The target was a thioredoxin domain-containing protein from Chloroflexota.

Target sequence: MGIKSKTDLYLPEFNFQNQNGVYISDSDFSSKLVLVTFMYTNCKTECPAALNELKNFEKIRNEYNDELNIIIFSIDPVNDTQLQVKNLLNKYELNNSLDYLIADKYDLKVIWEHFYVPVAYVQSKSLKDNLILHSIPAYLISNQNKFTLIYTEFDIDSIKVDIKNILN

Starting minibinder: MVEVRYENGTLIIKYIREYPTVTIAVWPAEDPDYYEVEVEFPLKPEGFIVAIIRVSPPKEDIEDVLKALDKMVDEEERIAEEMARRQ

Co-folded model of the target and the binder:
């Protein structure tokens, strides 16, 4: 079960492009329930698991039609190009099911700080790509109803239960 | 500050900043050239919310990873204090 936020941890102002080059803003979700999480395309550990769980989430999304939306904010603005994000989402059949938002580092850092998502980069002595140190939280947000549920890990079963309790 | 010691190739982690409380675990990965690292620390102002970071670095990168984690804990405390003042 998600932890109810005690602060104003709502969807902040943003206007970023998604995987299809479409500008998506916070106002697009003003009357919607939004699941927010964070990923990068070169993530080989937790991101594939979360993406597979999101494939299974499609049944719930279809049951609630346009009332539930999913947003992923990038944590690797250098390497997360529109093409790479689109290719990743197509692999999981998610390209039309969510918005993976891409922006420059400075705009994304405001989002990361808002959601308490620490991000750090470490140059590897042996690997080609940087190591990215980041948390993997998820947030279930209603700006209209002024609540947020916090998940310290991406736990799809807990999220599904909470969505059903909120929307039924 | 986190104190890191090496004994016969095994990392021994010694605490855990008084505030925020930080838990770092390091153990050998299945691939012998890698470690597994997990960090849990509380994020203010939400009280019991815990940031969870998992990474599997090459062994030669472990000191740089631990230094980056130490800096990250300091920055997250600064951000949490700033966010609390906005409330």
């Amino acid at each position: 079960m998600g932890i109810k936020s005690k602060t104003d941890l709502y969807l902040p102002e943003f206007n970023f492009q998604n995987q299809n080059g479409v500008y998506i803003s916070d106002s697009d979700f003003s009357s919607k329930l939004v699941l927010v999480t964070f990923m990068y395309t070169n993530c080989k550990t937790e991101c594939p698991a979360a993406l597979n769980e999101l494939k299974n989430f499609e049944k719930i999304r279809n049951e609630y039609n346009d009332e539930l939306n999913i947003i992923i904010f990038s944590i690797d603005p250098v390497n997360d190009t529109q093409l790479q994000v689109k290719n990743l989402l197509n692999k999981y059949e998610l390209n039309n099911s969510l918005d993976y938002l891409i922006a420059d580092k400075y705009d994304l850092k405001v989002i990361w700080e808002h959601f308490y998502v620490p991000v750090a980069y470490v140059q590897s002595k042996s690997l080609k790509d940087n190591l990215i140190l980041h948390s993997i939280p998820a947030y279930l947000i209603s700006n209209q109803n002024k609540f947020t549920l916090i998940y310290t890990e991406f736990d799809i079963d807990s999220i599904k239960v909470d969505i059903k309790n909120i929307l039924n | 500050m986190v104190e890191v010691r090496y004994e016969n190739g095994t990392l021994i982690i010694k605490y855990i900043r008084e505030y925020p409380t930080v838990t770092i675990a390091v153990w050998p990965a299945e691939d012998p050239d890698y470690y597994e690292v997990e960090v849990e620390f509380p994020l203010k102002p939400e009280g019991f919310i815990v940031a969870i970071i998992r990474v599997s670095p090459p062994k030669e990168d472990i000191e740089d990873v631990l230094k980056a984690l130490d800096k990250m804990v300091d920055e997250e405390e600064r951000i949490a204090e700033e966010m609390a003042r906005r409330q």

All structures and binding changes here came from computational prediction, not measurement.

The first variant changed the binder's leucine 43 to tyrosine and glutamate 76 to glutamine. Leu43, on a strand, had rested on the target's Tyr116, and the helical Glu76 on its Pro118. With both in place, the binder was predicted to match the starting design, which remained the working design. Tyr43 kept the old contact and Gln76 added a backbone hydrogen bond to Tyr116, to no evident net benefit.

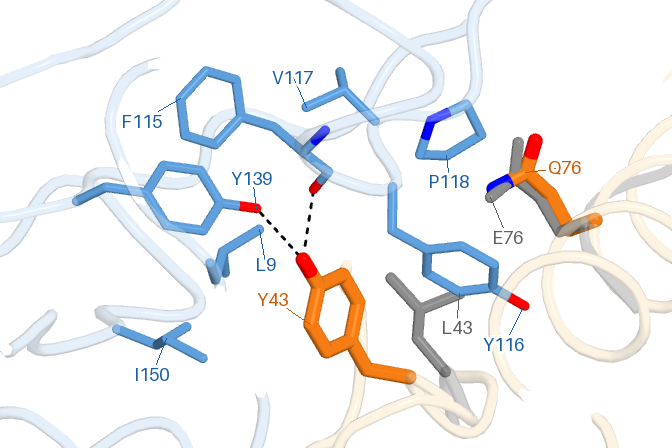
Leucine 43 to tyrosine and glutamate 76 to glutamine near the target's Tyr116 and Pro118, with old side chains gray, new ones orange and target residues blue. Dashes in these pictures mark polar contacts in a single prediction; only those that persist from model to model count as bonds in the text.

Next came isoleucine 52 to methionine with aspartate 61 to serine. Ile52 had touched the target's Glu153, while Asp61 hydrogen-bonded to its Ser124 and Lys125 backbone. This variant was expected to bind far more weakly. It could not be placed reliably on the target; losing Asp61's hydrogen bonds was a plausible but untested cause.

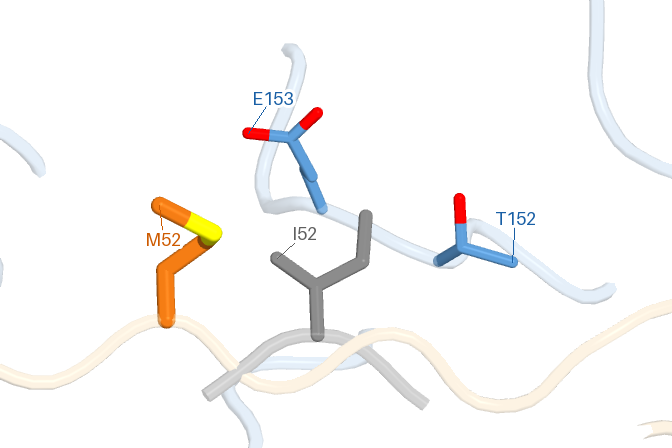
Isoleucine 52 to methionine, overlaid on the earlier pose, by the target's Thr152 and Glu153.

Phenylalanine 48 to histidine altered a strand residue with no consistent target contact. In silico, affinity hardly moved. His48 reached the target's Ile3 and Lys6, but the binder's Glu46 left Ile150, perhaps an even trade.

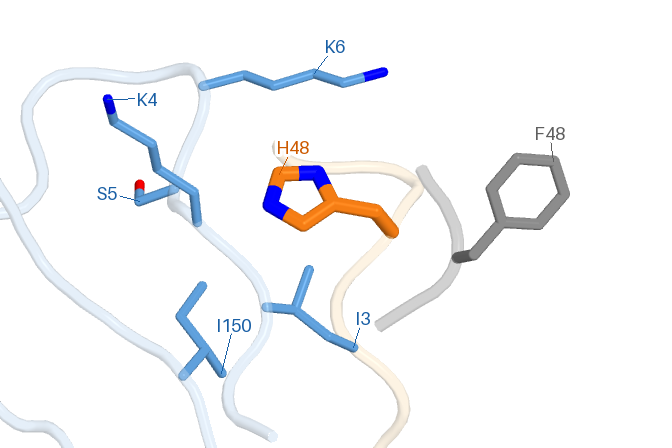
Phenylalanine 48 to histidine near the target's Ile3 and Lys6.

Proline 20 to asparagine involved another strand residue lacking steady contact. The model suggested tighter binding, and this became the working design. Asn20 also stayed clear of the target, though the binder's Val65 gained Val122. The effect may have been indirect, since removing proline frees the backbone and restores its amide hydrogen.

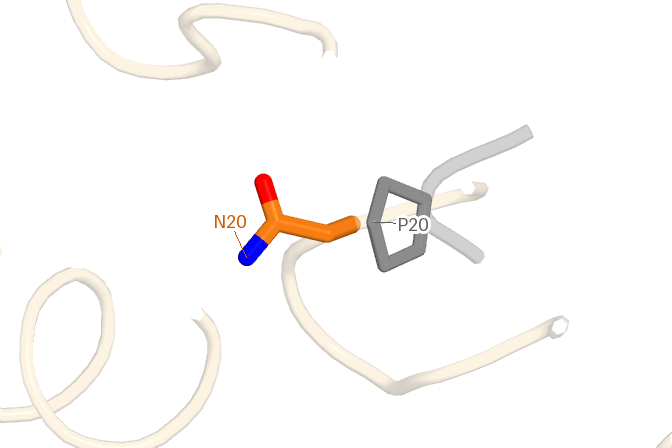
Proline 20 to asparagine, with no target residue close enough to draw.

Isoleucine 52 to arginine was then paired with glutamate 76 to tyrosine, at positions touching the target's Glu153 and Pro118, respectively. The pair improved predicted binding and was carried forward. Arg52 only grazed the target, whereas Tyr76 lay against Tyr116 and Pro118 and hydrogen-bonded to the Val117 backbone. The binder's Asn20 also now bonded to Tyr116. A hydroxyl-tipped ring seemed well suited to this loop, although neither substitution was tested alone.

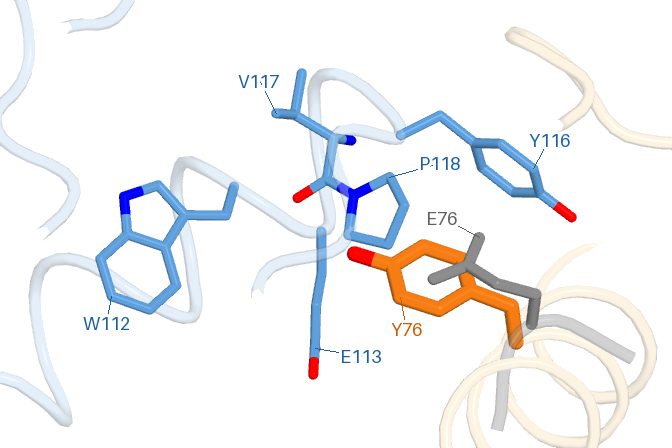
Glutamate 76 to tyrosine beside the target's Tyr116, Val117 and Pro118.

The following variant combined isoleucine 53 to phenylalanine and methionine 83 to isoleucine. Ile53 had sat on the target's Leu133, His134 and Ser135, and the helical Met83 on Tyr116. So changed, the binder fell far below the working design in the predictions. Ile83 kept its contact, but Phe53 lost Ser135 and the hydrogen bond from Asn20 disappeared. The ring may have been too bulky there.

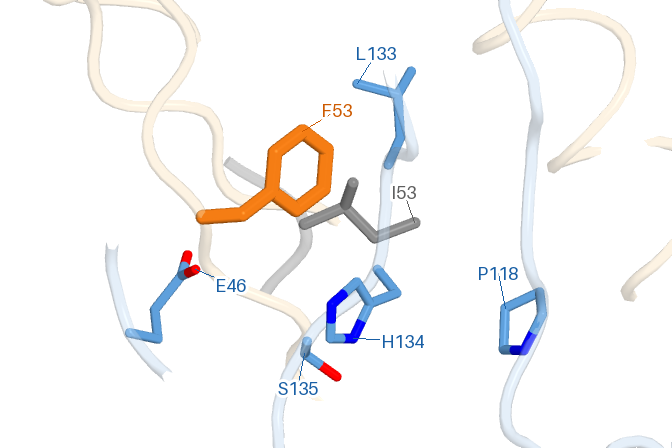
Isoleucine 53 to phenylalanine against the target's Leu133, His134 and Ser135.

Methionine 83 to isoleucine was also tried with proline 45 to phenylalanine, in a loop; both original residues touched the target's Tyr116. Weaker binding was expected of this variant. Phe45 added the target's Thr7, while Ile83 drifted out of contact. Which substitution was responsible remained unclear.

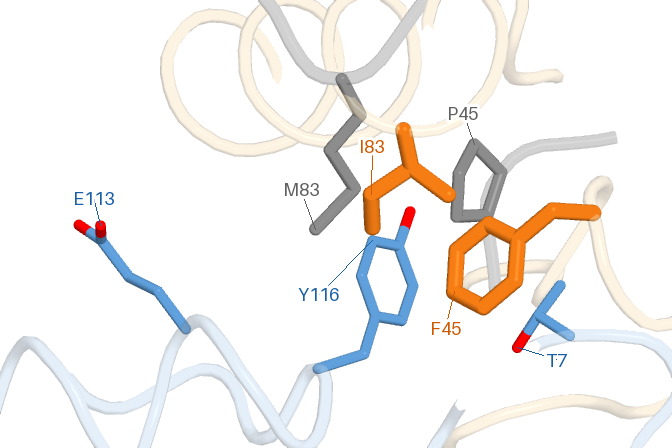
Proline 45 to phenylalanine and methionine 83 to isoleucine around the target's Thr7 and Tyr116.

On the helix, methionine 72 to asparagine accompanied isoleucine 79 to lysine. Met72 had covered the target's Pro118 and Ala120, and Ile79 had met Glu113. Computed affinity dropped sharply. Asn72 merely brushed Val119 and Ala120, and Lys79 touched Glu113 without forming a salt bridge. Stripping hydrophobic cover from this face was the likely cost.

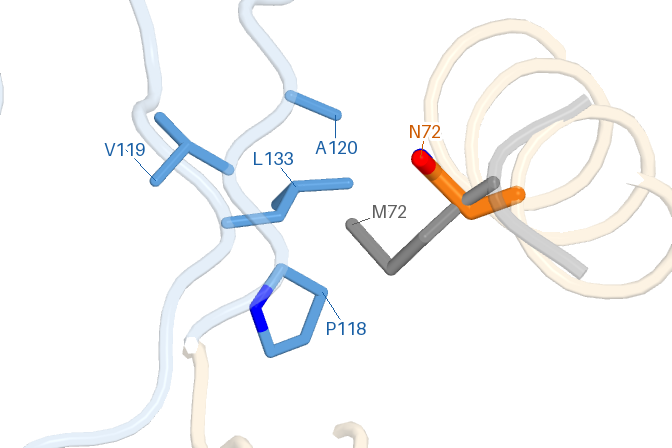
Methionine 72 to asparagine near the target's Pro118, Val119 and Ala120.

Alanine 25 to serine changed a strand position with no regular target contact. By prediction, it left the binder holding about as tightly. Ser25 likewise stayed out of the interface, which presumably explained the indifference.

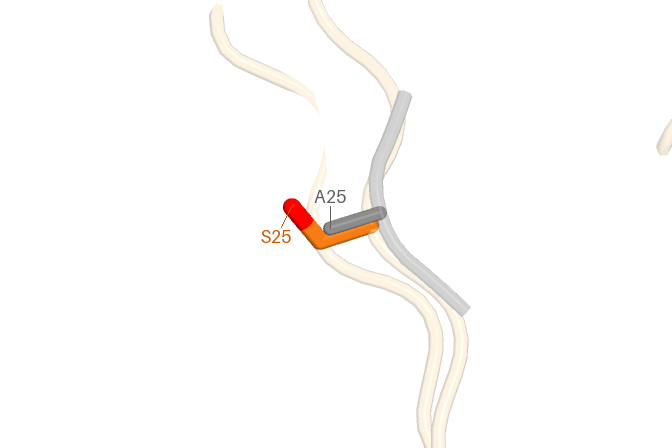
Alanine 25 to serine, with no target residue in range.

Two loop substitutions followed, lysine 44 to glutamine and proline 58 to leucine. Lys44 had hydrogen-bonded to the target's Thr7, and Pro58 had leaned on Leu127. Together they greatly weakened modelled binding. Both contacts vanished and the binder shifted on the target, suggesting that one or both loops had helped position it.

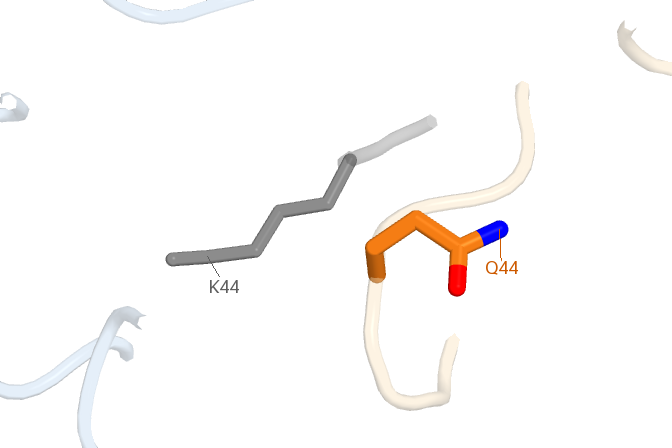
Lysine 44 to glutamine, with the old binder overlaid on the new pose and no target residue near enough to draw.

Valine 50 to threonine came with isoleucine 53 to valine. Val50 had skimmed the target's Thr152, while Ile53 spanned Leu133 to Ser135. With these in place, the binder was predicted to underperform the working design. Thr50 still only skimmed Thr152; Val53 gained Pro118 but, like phenylalanine, lost Ser135. Isoleucine's shape may have mattered, though both replacements came with a second change.

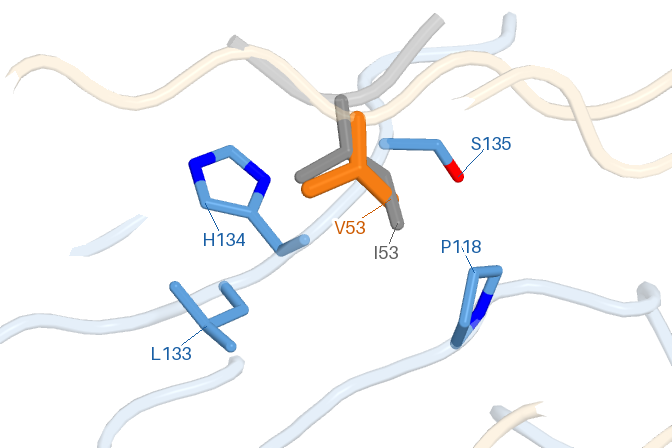
Isoleucine 53 to valine among the target's Pro118, Leu133, His134 and Ser135.

Phenylalanine 48 to histidine was tried again, with Phe48 still lacking steady contact. This variant was expected to bind on par with the working design. This time the histidine found no lasting partner either.

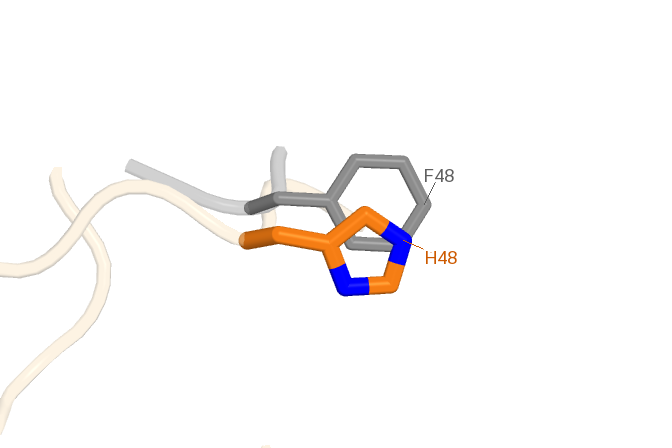
Phenylalanine 48 to histidine, with no target residue close enough to show.

Proline 42 to phenylalanine was combined with isoleucine 79 to valine. Pro42, on a strand, had touched the target's Tyr116, and Ile79 its Glu113. In silico, affinity rose, making this the working design. Phe42 made no steady contact, while Val79 touched both Glu113 and Tyr116. The smaller side chain may have let the helix settle closer, or losing proline may have eased the strand.

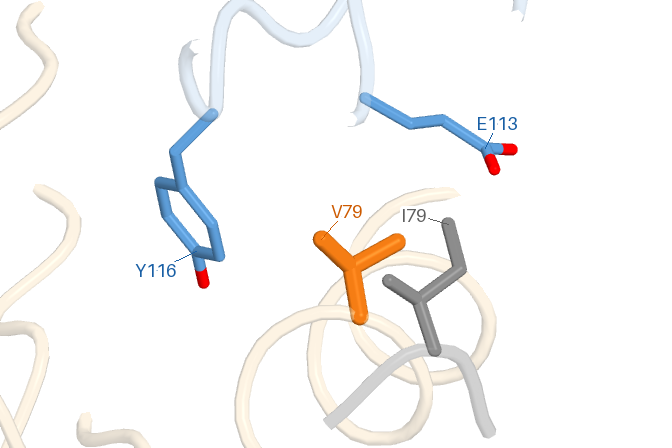
Isoleucine 79 to valine beside the target's Glu113 and Tyr116.

Then came asparagine 20 to lysine and valine 65 to leucine. Asn20 had hydrogen-bonded to the target's Tyr116, and the helical Val65 had nestled against Val122 and Leu133. The model pointed to looser binding. Lys20 lost the hydrogen bond and Leu65 lost Val122, and either could have accounted for the decline.

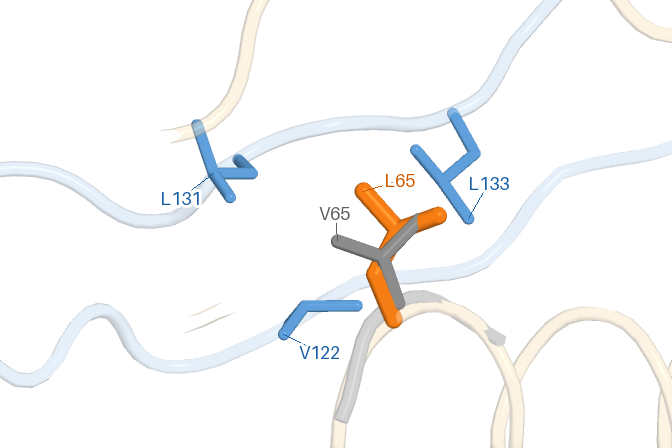
Valine 65 to leucine near the target's Val122 and Leu133.

Phenylalanine 48 to leucine was paired with alanine 68 to valine. Phe48 by now rested on the target's Ile3 and Ile150, and the helical Ala68 lightly touched Ala120, Val122 and Leu133. The substitutions had little effect on predicted binding. Leu48 kept both partners and Val68 sat more firmly on Val122 and Leu133, so these positions appeared tolerant.

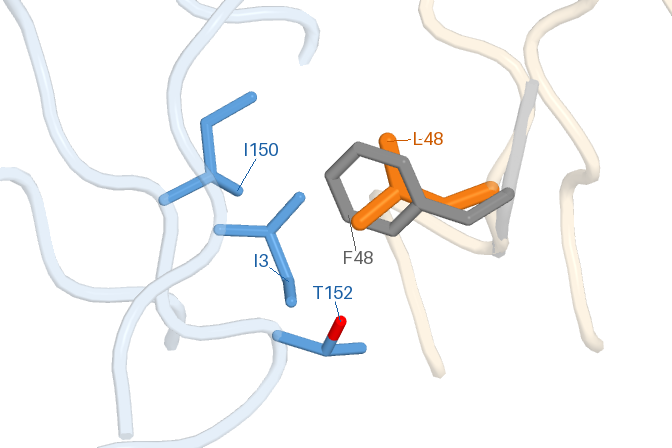
Phenylalanine 48 to leucine by the target's Ile3 and Ile150.

Glutamate 60 to threonine replaced a helix residue hydrogen-bonded to the target's Lys125 and Ser126. With threonine in place, the binder was computed to match the working design. Thr60 made only glancing contact, implying that those bonds, perhaps exposed to water, were worth little.

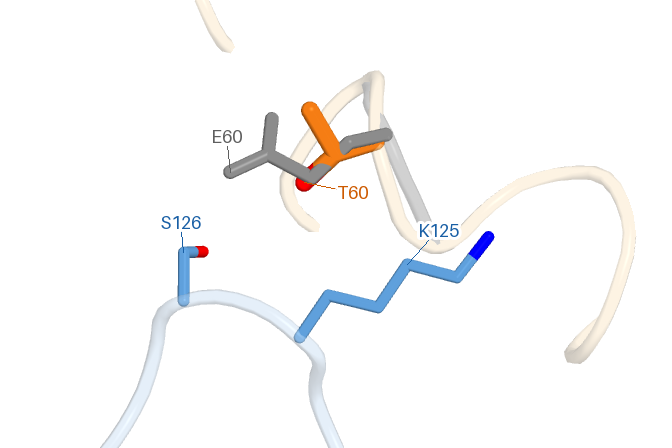
Glutamate 60 to threonine near the target's Lys125 and Ser126.

Methionine 72 to tyrosine changed the residue lying across the target's Pro118, Val119 and Ala120. The variant was expected to bind more weakly. Tyr72 retained these contacts and even hydrogen-bonded to the Val119 backbone, so the contacts did not explain the loss. Flexible, nonpolar methionine may simply have fitted better.

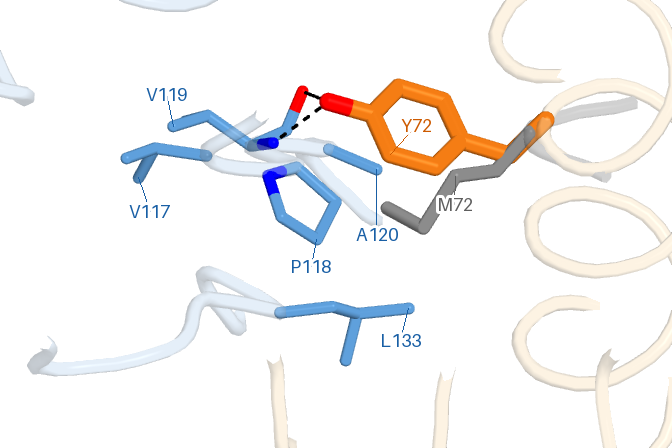
Methionine 72 to tyrosine over the target's Pro118, Val119 and Ala120.

Methionine 83 to threonine altered a side chain resting on the target's Tyr116. Calculated affinity was essentially unchanged. Thr83 touched Thr7 instead, while the binder's Ala80 met Tyr116, perhaps compensating.

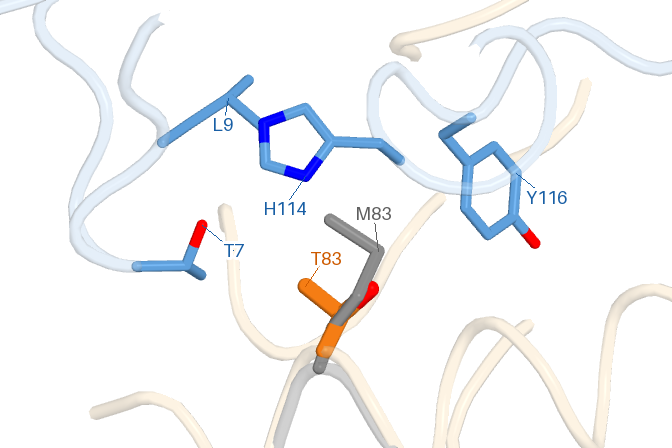
Methionine 83 to threonine near the target's Thr7 and Tyr116.

The best design overall carried proline 20 to asparagine, proline 42 to phenylalanine, isoleucine 52 to arginine, glutamate 76 to tyrosine and isoleucine 79 to valine. Its interface was confidently modelled, and it was predicted to bind far better than the starting design.

Final sequence: MVEVRYENGTLIIKYIREYNTVTIAVWPAEDPDYYEVEVEFFLKPEGFIVARIRVSPPKEDIEDVLKALDKMVDEYERVAEEMARRQ

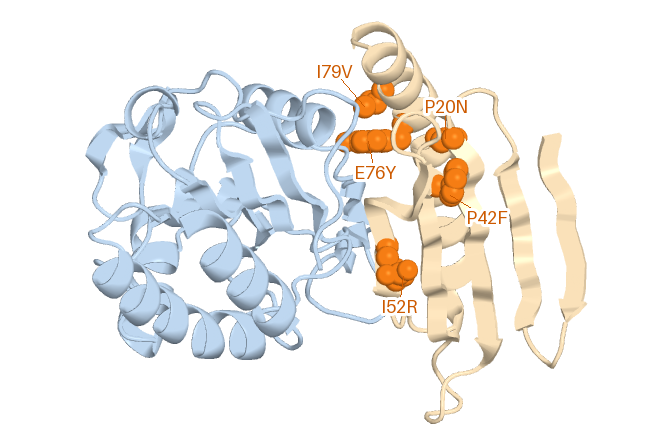
The final complex, with the target pale blue, the binder pale orange and the substituted side chains as orange spheres.

The predictions favored a binder that enclosed the target's Tyr116 and Pro118, with aromatic Tyr76, compact Val79 and hydrogen-bonding Asn20 alongside Phe41 and Leu43. They also favored aliphatic cover over the stretch from Pro118 to Ser135, supplied by the binder's Met72, Val65 and Ile53. Around this, its Arg52 and Arg54 paired with the target's Glu153, Asp61 bonded to Ser124 and Lys125, and Glu46 to Ser5 and Thr7. Binder positions 25, 48, 60 and 68 tolerated the changes tried, and position 83 accepted threonine.

The clearest thing to avoid was tyrosine at binder position 72, which lowered predicted binding on its own. Paired substitutions also argued against asparagine 72 with lysine 79, lysine 20 with leucine 65, resizing Ile53, and disturbing Asp61 or the loop residues Lys44, Pro45 and Pro58. Throughout, the model appeared to favor close-fitting nonpolar side chains over extra bulk or an added hydrogen bond alone.